The site on this target, the ferredoxin component of the p-cumate 2,3-dioxygenase system, poses a mixed chemical problem. Its strands offer backbone hydrogen-bonding groups and greasy side chains, while acidic residues lie close by. A binder has to cover the nonpolar surface without leaving polar groups buried and unpaired.

Target sequence: MLQVALEDRPPVTVYRVEDRFYVTDDTCTHGKASFAEDGELEGFSVVCTWHDGKFDIRTGAPLCAPCSVPIKTYPVSIEEGAVLIEVN

Starting nanobody: QVQLQESGGGLVQAGGSLRLSCAVSGSISNIVTMDWYRQAPGKQRELVASLTSGGSTNYADSVKGRFTITRDNAKNTVYLQMNSLKPEDTAVYYCHAKKRGRGYLRYHLLYWGQGTQVTVSS

The predicted pose of the binder on its target:
């Protein structure tokens, strides 16, 4: 997992699973921890180690009973060895 | 962040001309490509014209010789001059920017404008 800084807005997290890339907001909606700094990736699930918030990185959907607010995901593609992240 | 605002769309008779503008604001360093795309009803979005930071241009075959992409660096504005318009050019036109990311991972950030409607009547 890699944090990518964006100017004038909160950062995003880039995930690699089986040669595919995914991008979400970096801040957990359950607790305010960073996924890139304080999270663990388990398959397609990212877990915040501070508050055990669990989310699907493909859809942003919460995967634990107390989580109710999805995380935002961003379209991603690969071009000539670069990850293309659709920001808006 | 990069913000893109299109203007200049409207209704025009076949054979006429329009110039679209895309005002670029925000964090504009490291933009490597500015593009125009269009999407007609029931069609997929297609690339119309592309301009690199080095000045190279590329055009869809359907618009070559009729459309010209240019940039005014002083105004941070990209233009699409559209001449000899045809009803087939009717679409929503979108400004698009590719910004090179910095850091460990090789990545680019992609930004879209809101779009501007161009309607060419016969």
């Amino acid at each position: 997992m890699l944090q990518v800084a964006l100017e004038d807005r909160p950062p995003v997290t880039v995930y690699r699973v089986e040669d595919r890339f995914y991008v979400t907001d970096d801040t957990c909606t359950h607790g305010k921890a960073s996924f890139a700094e304080d999270g663990e990736l388990e398959g397609f699930s990212v877990v915040c180690t501070w508050h055990d918030g669990k989310f699907d990185i493909r859809t942003g959907a919460p995967l634990c009973a107390p989580c109710s607010v999805p995380i935002k995901t961003y379209p991603v593609s690969i071009e000539e060895g670069a990850v293309l992240i659709e920001v808006n | 962040q990069v913000q893109l605002q299109e203007s200049g769309g409207g209704l025009v008779q076949a054979g006429g001309s329009l110039r679209l503008s895309c005002a670029v604001s925000g964090s504009i360093s490291n933009i490597v490509t500015m593009d125009w795309y269009r999407q007609a009803p029931g069609k997929q979005r297609e690339l119309v014209a592309s301009l690199t930071s080095g000045g190279s241009t590329n055009y869809a075959d359907s618009v070559k010789g009729r459309f010209t992409i240019t940039r005014d660096n002083a105004k941070n504005t990209v233009y699409l001059q559209m001449n000899s318009l045809k009803p087939e050019d009717t679409a929503v036109y979108y400004c698009h920017a590719k910004k090179r990311g910095r850091g460990y991972l090789r990545y680019h950030l992609l930004y879209w404008g809101q779009g501007t409607q161009v309607t060419v009547s016969s």

Every structure and binding effect described here is a computed prediction, and nothing has been measured. Residues are numbered sequentially along each chain, not by an antibody scheme. Mutations always belong to the binder, and target residues are labelled as such.

The starting design, our first lead, lays its CDR3 loop alongside the target's C-terminal strand, backbone to backbone. Binder K98 and K99 form salt bridges with target E79 and E7, respectively. Each step mutates the current lead and is compared with it.

## Step 1: R106D

In CDR3, R106 packs against target A82 and hydrogen-bonds to the backbones of target E80 and V83. With aspartate here, the modelled interface deteriorates, and the mutation is dropped. The pose shifts, taking D106 to target V87. A negative charge is probably unwelcome near target E79 and E80.

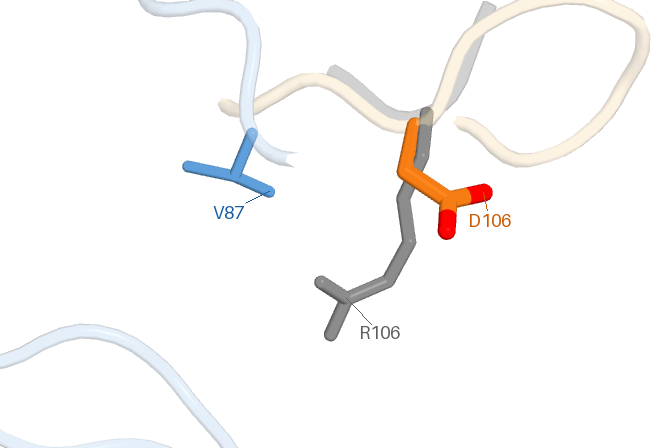
R106D near target V87, with the old binder laid onto the new pose; old side chains are gray, new ones orange and target residues blue. Only one of the repeated predictions is pictured each time, with dashes for its possible hydrogen bonds; some don't hold up in repeat predictions, and the text doesn't count them.

## Step 2: S27T/Y111Q

S27, in CDR1, touches and hydrogen-bonds to target E7, while CDR3's Y111 rests on target V87. The modelled interface deteriorates sharply, so the lead stands. Q111 still meets V87, but the binder moves, T27 has no steady partner, and framework residue Q1 loses target E7 and R9. Either mutation could be responsible.

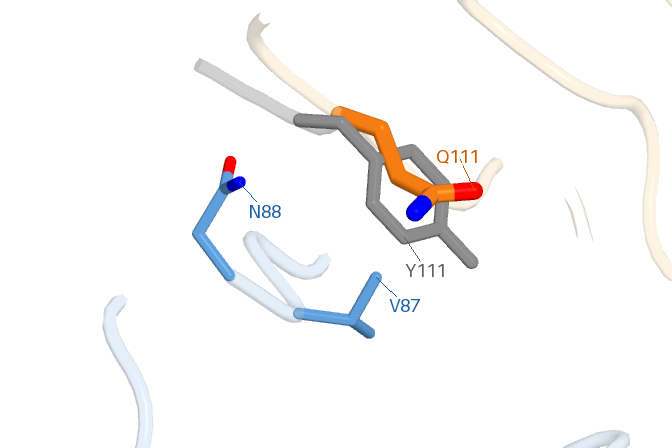
Y111Q with target V87 and N88.

## Step 3: R106K/Y107N

R106 holds the target's E80–V83 turn, and Y107 lies against target V4, V83 and I85. The pair is rejected after a large deterioration in the modelled interface. No reliable pose emerges. Polar asparagine may suit that greasy patch poorly, though the lysine could also contribute.

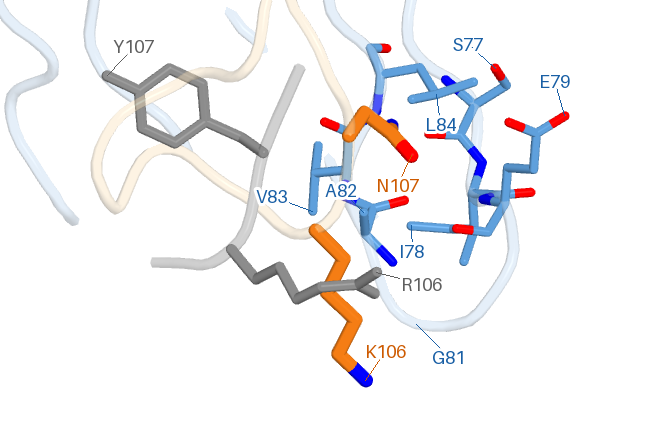
R106K/Y107N laid onto the earlier pose, near target E79, A82 and V83.

## Step 4: T33S/Y104G/H108L

T33 in CDR1 and Y104 in CDR3 have no steady target contact. H108 pairs its backbone with target V83 and I85 and touches target L84. The modelled interface becomes far worse, and none of the three is kept. The binder cannot be placed with confidence, so no contacts explain the result, though glycine might loosen the loop.

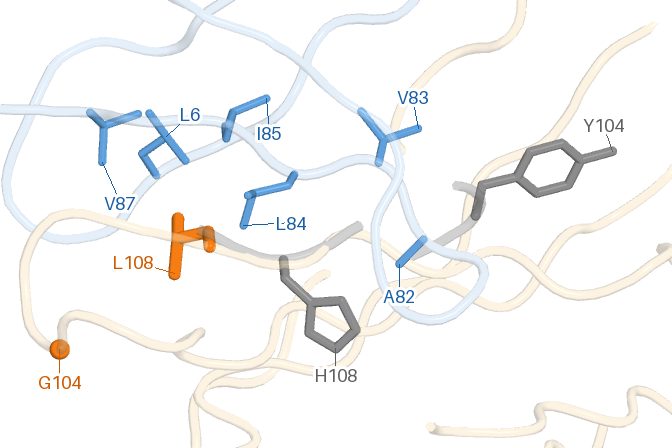
H108L and Y104G with target V83, L84 and I85.

## Step 5: L105F/R106Q/Y107I

L105 packs against target L2, V14 and V83, beside R106 on the turn and Y107 on the greasy patch. The modelled interface improves, and this variant becomes the current lead.

F105 has no steady contact, but binder Y104 now reaches target L2. Q106 keeps target A82 and the V83 backbone bond while losing E80, and I107 covers target V4 and V83. Isoleucine favors strand conformations, which may help, but the contacts do not single out a cause.

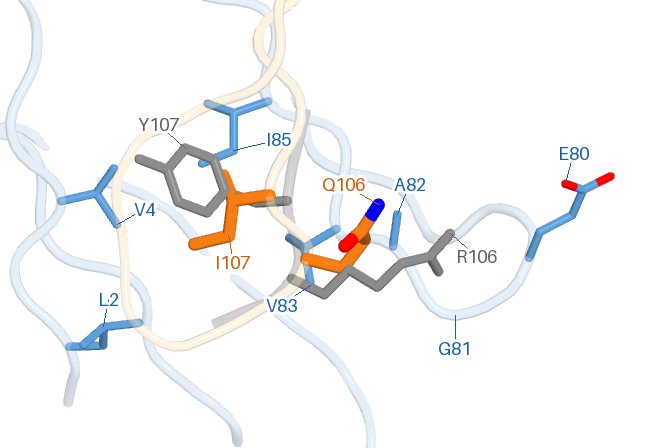
Y107I and R106Q with target V4, A82 and V83.

## Step 6: H108Y

H108 sits in the paired strand with its ring on target L84. Tyrosine improves the modelled interface and is carried forward. Y108 retains the backbone bonds to target V83 and I85 and now covers target A82 as well as L84. Because this mutation comes alone, it earns the credit, probably by spanning both nonpolar side chains.

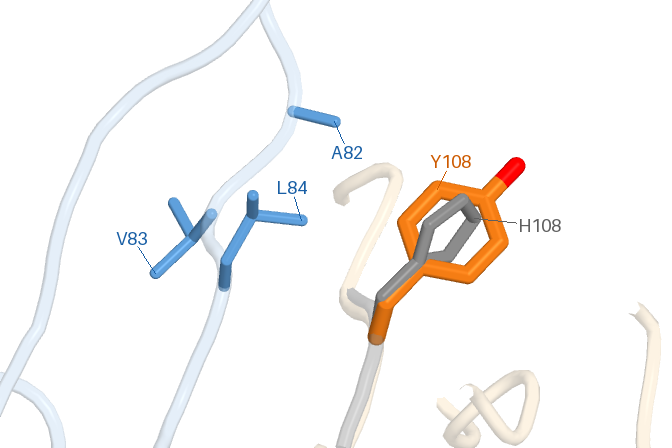
H108Y with target A82, V83 and L84.

## Step 7: L110Y/Y111H

L110 packs against target L84, I85 and E86 and pairs its backbone with target I85 and V87. Y111 leans on that same V87. A steep deterioration of the modelled interface follows, and the lead is unchanged. The prediction settles on no dependable pose. Tyrosine may crowd the strand, or histidine may cover the valine poorly.

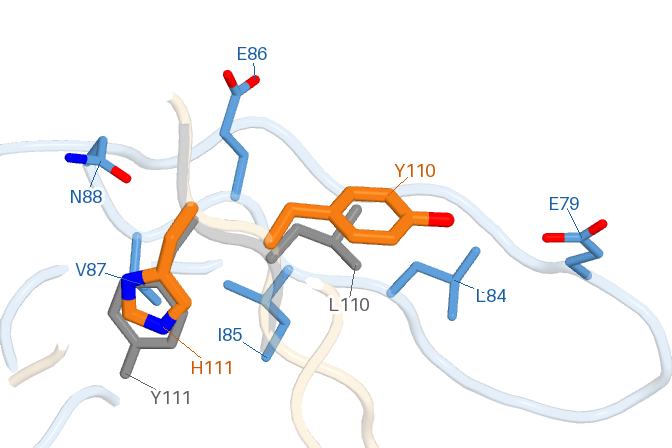
L110Y/Y111H with target L84, E86 and V87.

## Step 8: S27R/L109W/Y111L

S27 now hydrogen-bonds to target E7 and D8. L109 nestles against target L6, I85 and V87, with Y111 also on V87. The modelled interface deteriorates greatly, and the variant is discarded.

W109 extends to target V4 and V12, L111 keeps V87, and binder Q1, K99 and W112 gain contacts. R27, however, touches E7 without serine's hydrogen bonds. That loss or tryptophan's bulk could be the cost. More contact need not mean better fit.

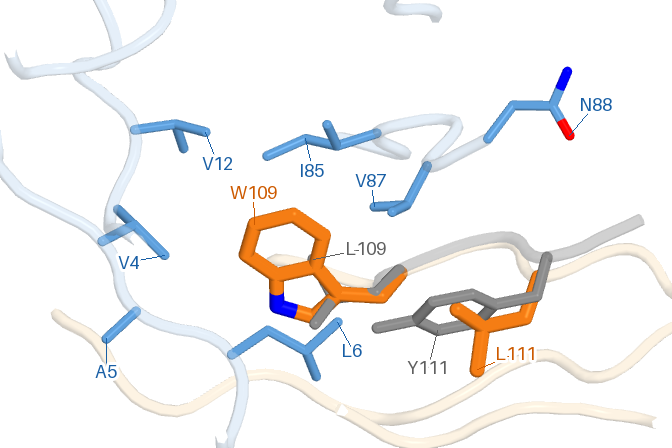
L109W and Y111L with target V4, L6, V12 and V87.

## Step 9: Y108W

Y108 spans target A82 and L84. With tryptophan, the modelled interface deteriorates, so tyrosine stays. W108 preserves the backbone pairing and the L84 contact but gives up A82. Ring shape therefore seems to matter more than size here.

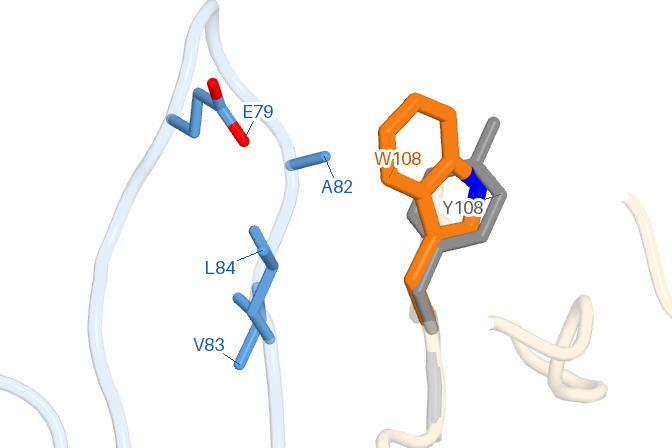
Y108W with target E79, A82 and L84.

## Step 10: Y104G/Y108E/L110Q

Y104 has no steady partner in the current lead, while Y108 and L110 both press on target L84. These mutations make the modelled interface much worse and are left behind.

Backbone pairing survives, but E108 stops packing on L84, Q110 stops packing on target I85, and binder Q1 loses its bond to target D8. Binder K98, I107 and W112 gain some packing. Polar side chains are plausibly poor covers for this strand, especially an acid near target E79.

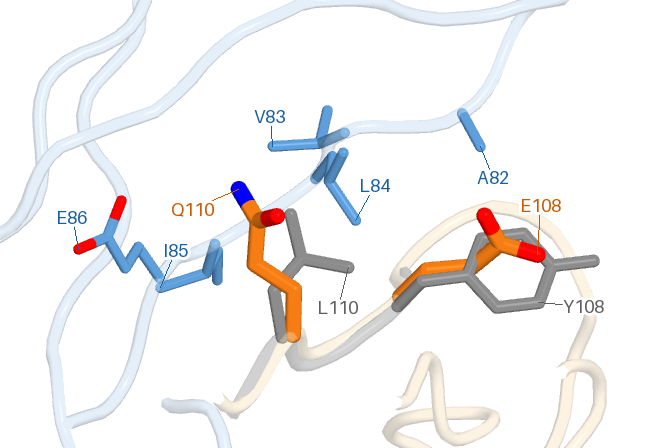
L110Q and Y108E with target A82, L84 and I85.

## Step 11: S27T

S27 offers its hydroxyl to target E7 and D8. The modelled interface is essentially unchanged, and the lead keeps serine. T27 touches E7 and hydrogen-bonds only to D8, so another small hydroxyl residue apparently suffices. This casts suspicion on Y111Q in step 2, although the lead was different then.

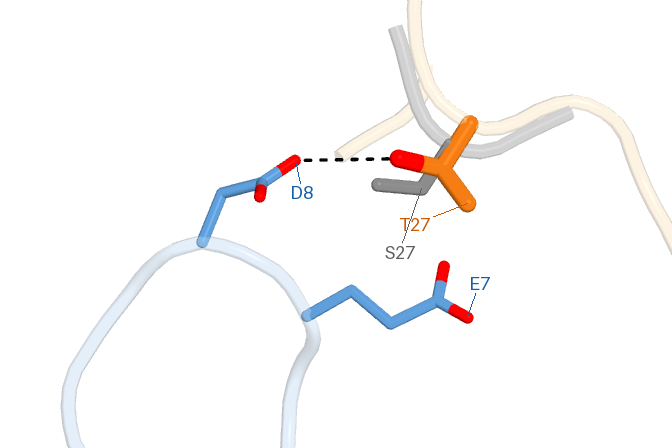
S27T with target E7 and D8.

## Step 12: S29I

S29, in CDR1, only grazes target E7. Isoleucine leaves the modelled interface about level and is not adopted. I29 finds no steady partner, and binder S27 loses its bond to target D8. Position 29 is probably peripheral.

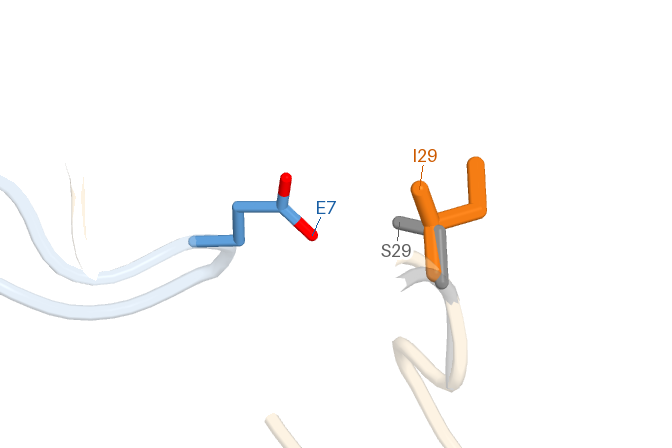
S29I with target E7.

## Step 13: R102I/Q106R

R102, in CDR3, has no steady target contact, while Q106 touches target A82 and pairs with target V83. Here the modelled interface improves, giving a new lead.

I102 packs against target E7. The restored R106 keeps glutamine's contacts and adds a hydrogen bond to the backbone of target G81. Arginine's long reach and positive charge plausibly suit this acidic turn, but either mutation may supply the gain.

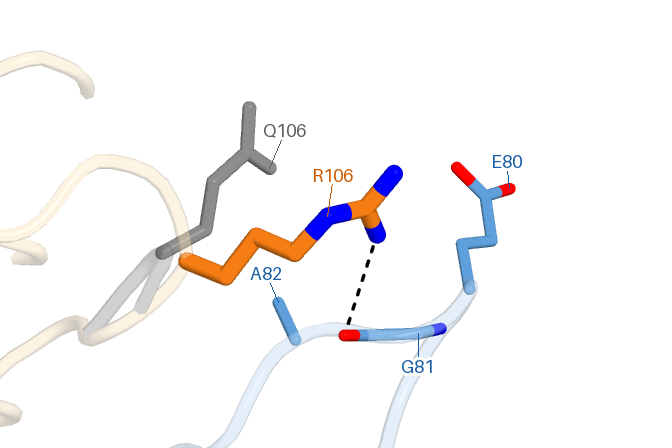
Q106R with target E80, G81 and A82.

## Step 14: S27M/Y108L/L110H

S27 bonds to target E7 and D8, and Y108 and L110 together cover target A82, L84, I85 and E86. The modelled interface deteriorates severely, and the lead holds. No trustworthy pose remains. Losing a hydroxyl and reshaping the strand's packing at once may be too much, but the blame cannot be divided.

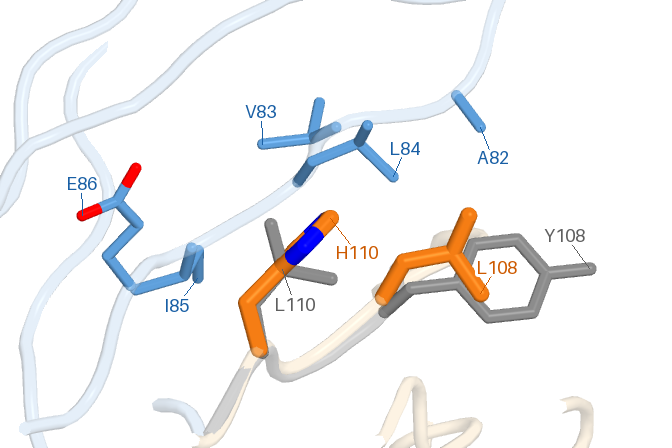
L110H and Y108L laid onto the earlier pose, near target A82, L84 and E86.

## Step 15: Y104A/R106K/Y108S

Y104 now packs on target L2 and hydrogen-bonds to the backbone of target Q3. R106 reaches target G81, and Y108 covers target A82 and L84. The result is a poorer modelled interface, which is not pursued.

A104 loses its contacts, K106 misses G81, and S108 keeps only its backbone bonds, although binder I107 picks up target V83. Strand pairing seems to need side-chain support.

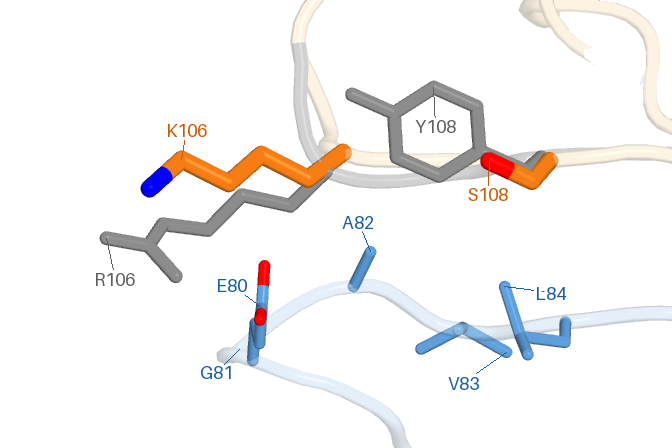
Y108S and R106K with target G81, A82 and L84.

## Step 16: S27Y/Y104V/Y111K

These positions contact target E7 and D8, L2 and Q3, and V87, respectively. The modelled interface deteriorates, leaving the lead in place. Y27 lies against both acids without hydrogen bonding, V104 merely brushes target L2 and V4, and K111 moves to target N88. Any of these losses could contribute.

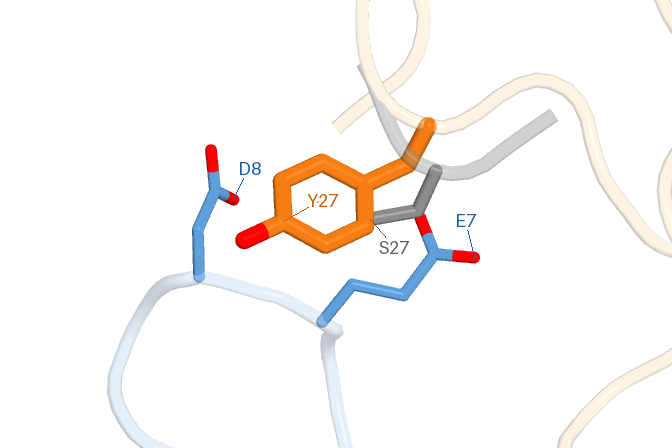
S27Y with target E7 and D8.

## Step 17: R106K/Y108M/L109R

R106 holds the turn, Y108 spans target A82 and L84, and L109 sits against target L6, I85 and V87. The modelled interface deteriorates by a wide margin, and the mutations are set aside.

R109 keeps leucine's neighbors and forms salt bridges with target E7 and D8, and binder K99 also pairs with D8. But binder S27 loses E7, binder Q1 loses its bond to it, M108 misses A82, and K106 hardly meets target V83. The new charge pairs apparently cannot repay those losses, or the cost of placing arginine among nonpolar residues.

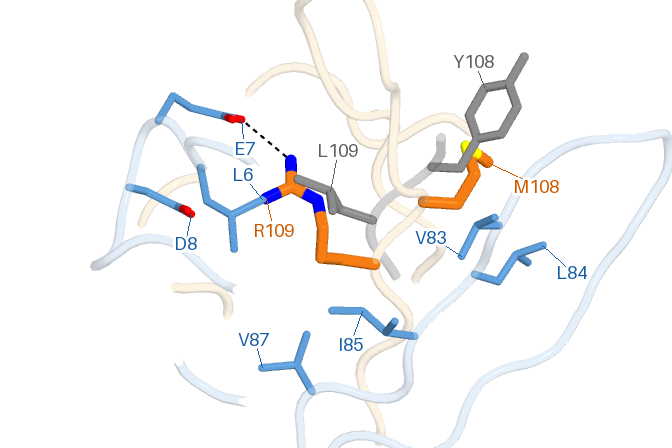
L109R and Y108M with target L6, E7, D8 and L84.

## What this target wants

The best design comes from step 13. It carries R102I/L105F/Y107I/H108Y relative to the start, and its modelled interface is far better, with a confidently predicted pose.

Final nanobody: QVQLQESGGGLVQAGGSLRLSCAVSGSISNIVTMDWYRQAPGKQRELVASLTSGGSTNYADSVKGRFTITRDNAKNTVYLQMNSLKPEDTAVYYCHAKKRGIGYFRIYLLYWGQGTQVTVSS

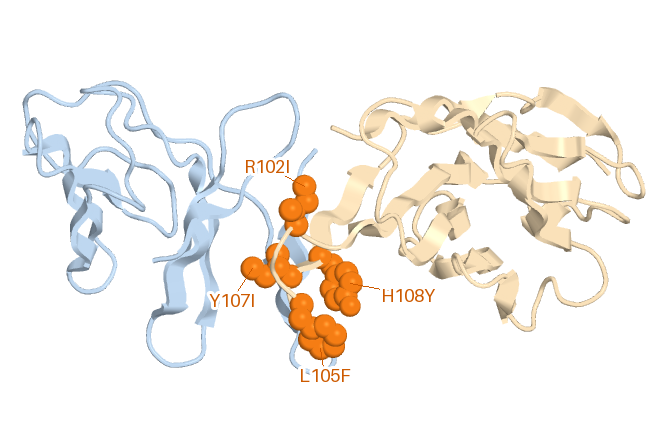
The final complex, with the target pale blue, the binder pale orange and side chains that differ from the start as orange spheres.

The predictions favor a CDR3 whose positions 106, 108 and 110 pair backbone to backbone with target V83, I85 and V87. The clearest side-chain preference is tyrosine at 108, across target A82 and L84. They also favor keeping leucines at 109 and 110 and tyrosines at 104 and 111, though these were only changed in combination. Isoleucines at 102 and 107 and F105 belong to improved designs, but their own contributions are unresolved.

Around that core, the best model places arginine at 106 on the turn, a small hydroxyl residue at 27 beside target E7 and D8, and lysines at 98 and 99 against the acids. The predictions argue against aspartate at 106 and tryptophan at 108 and, less directly, against polar replacements from 107 through 111 or extra bulk at 109 and 110.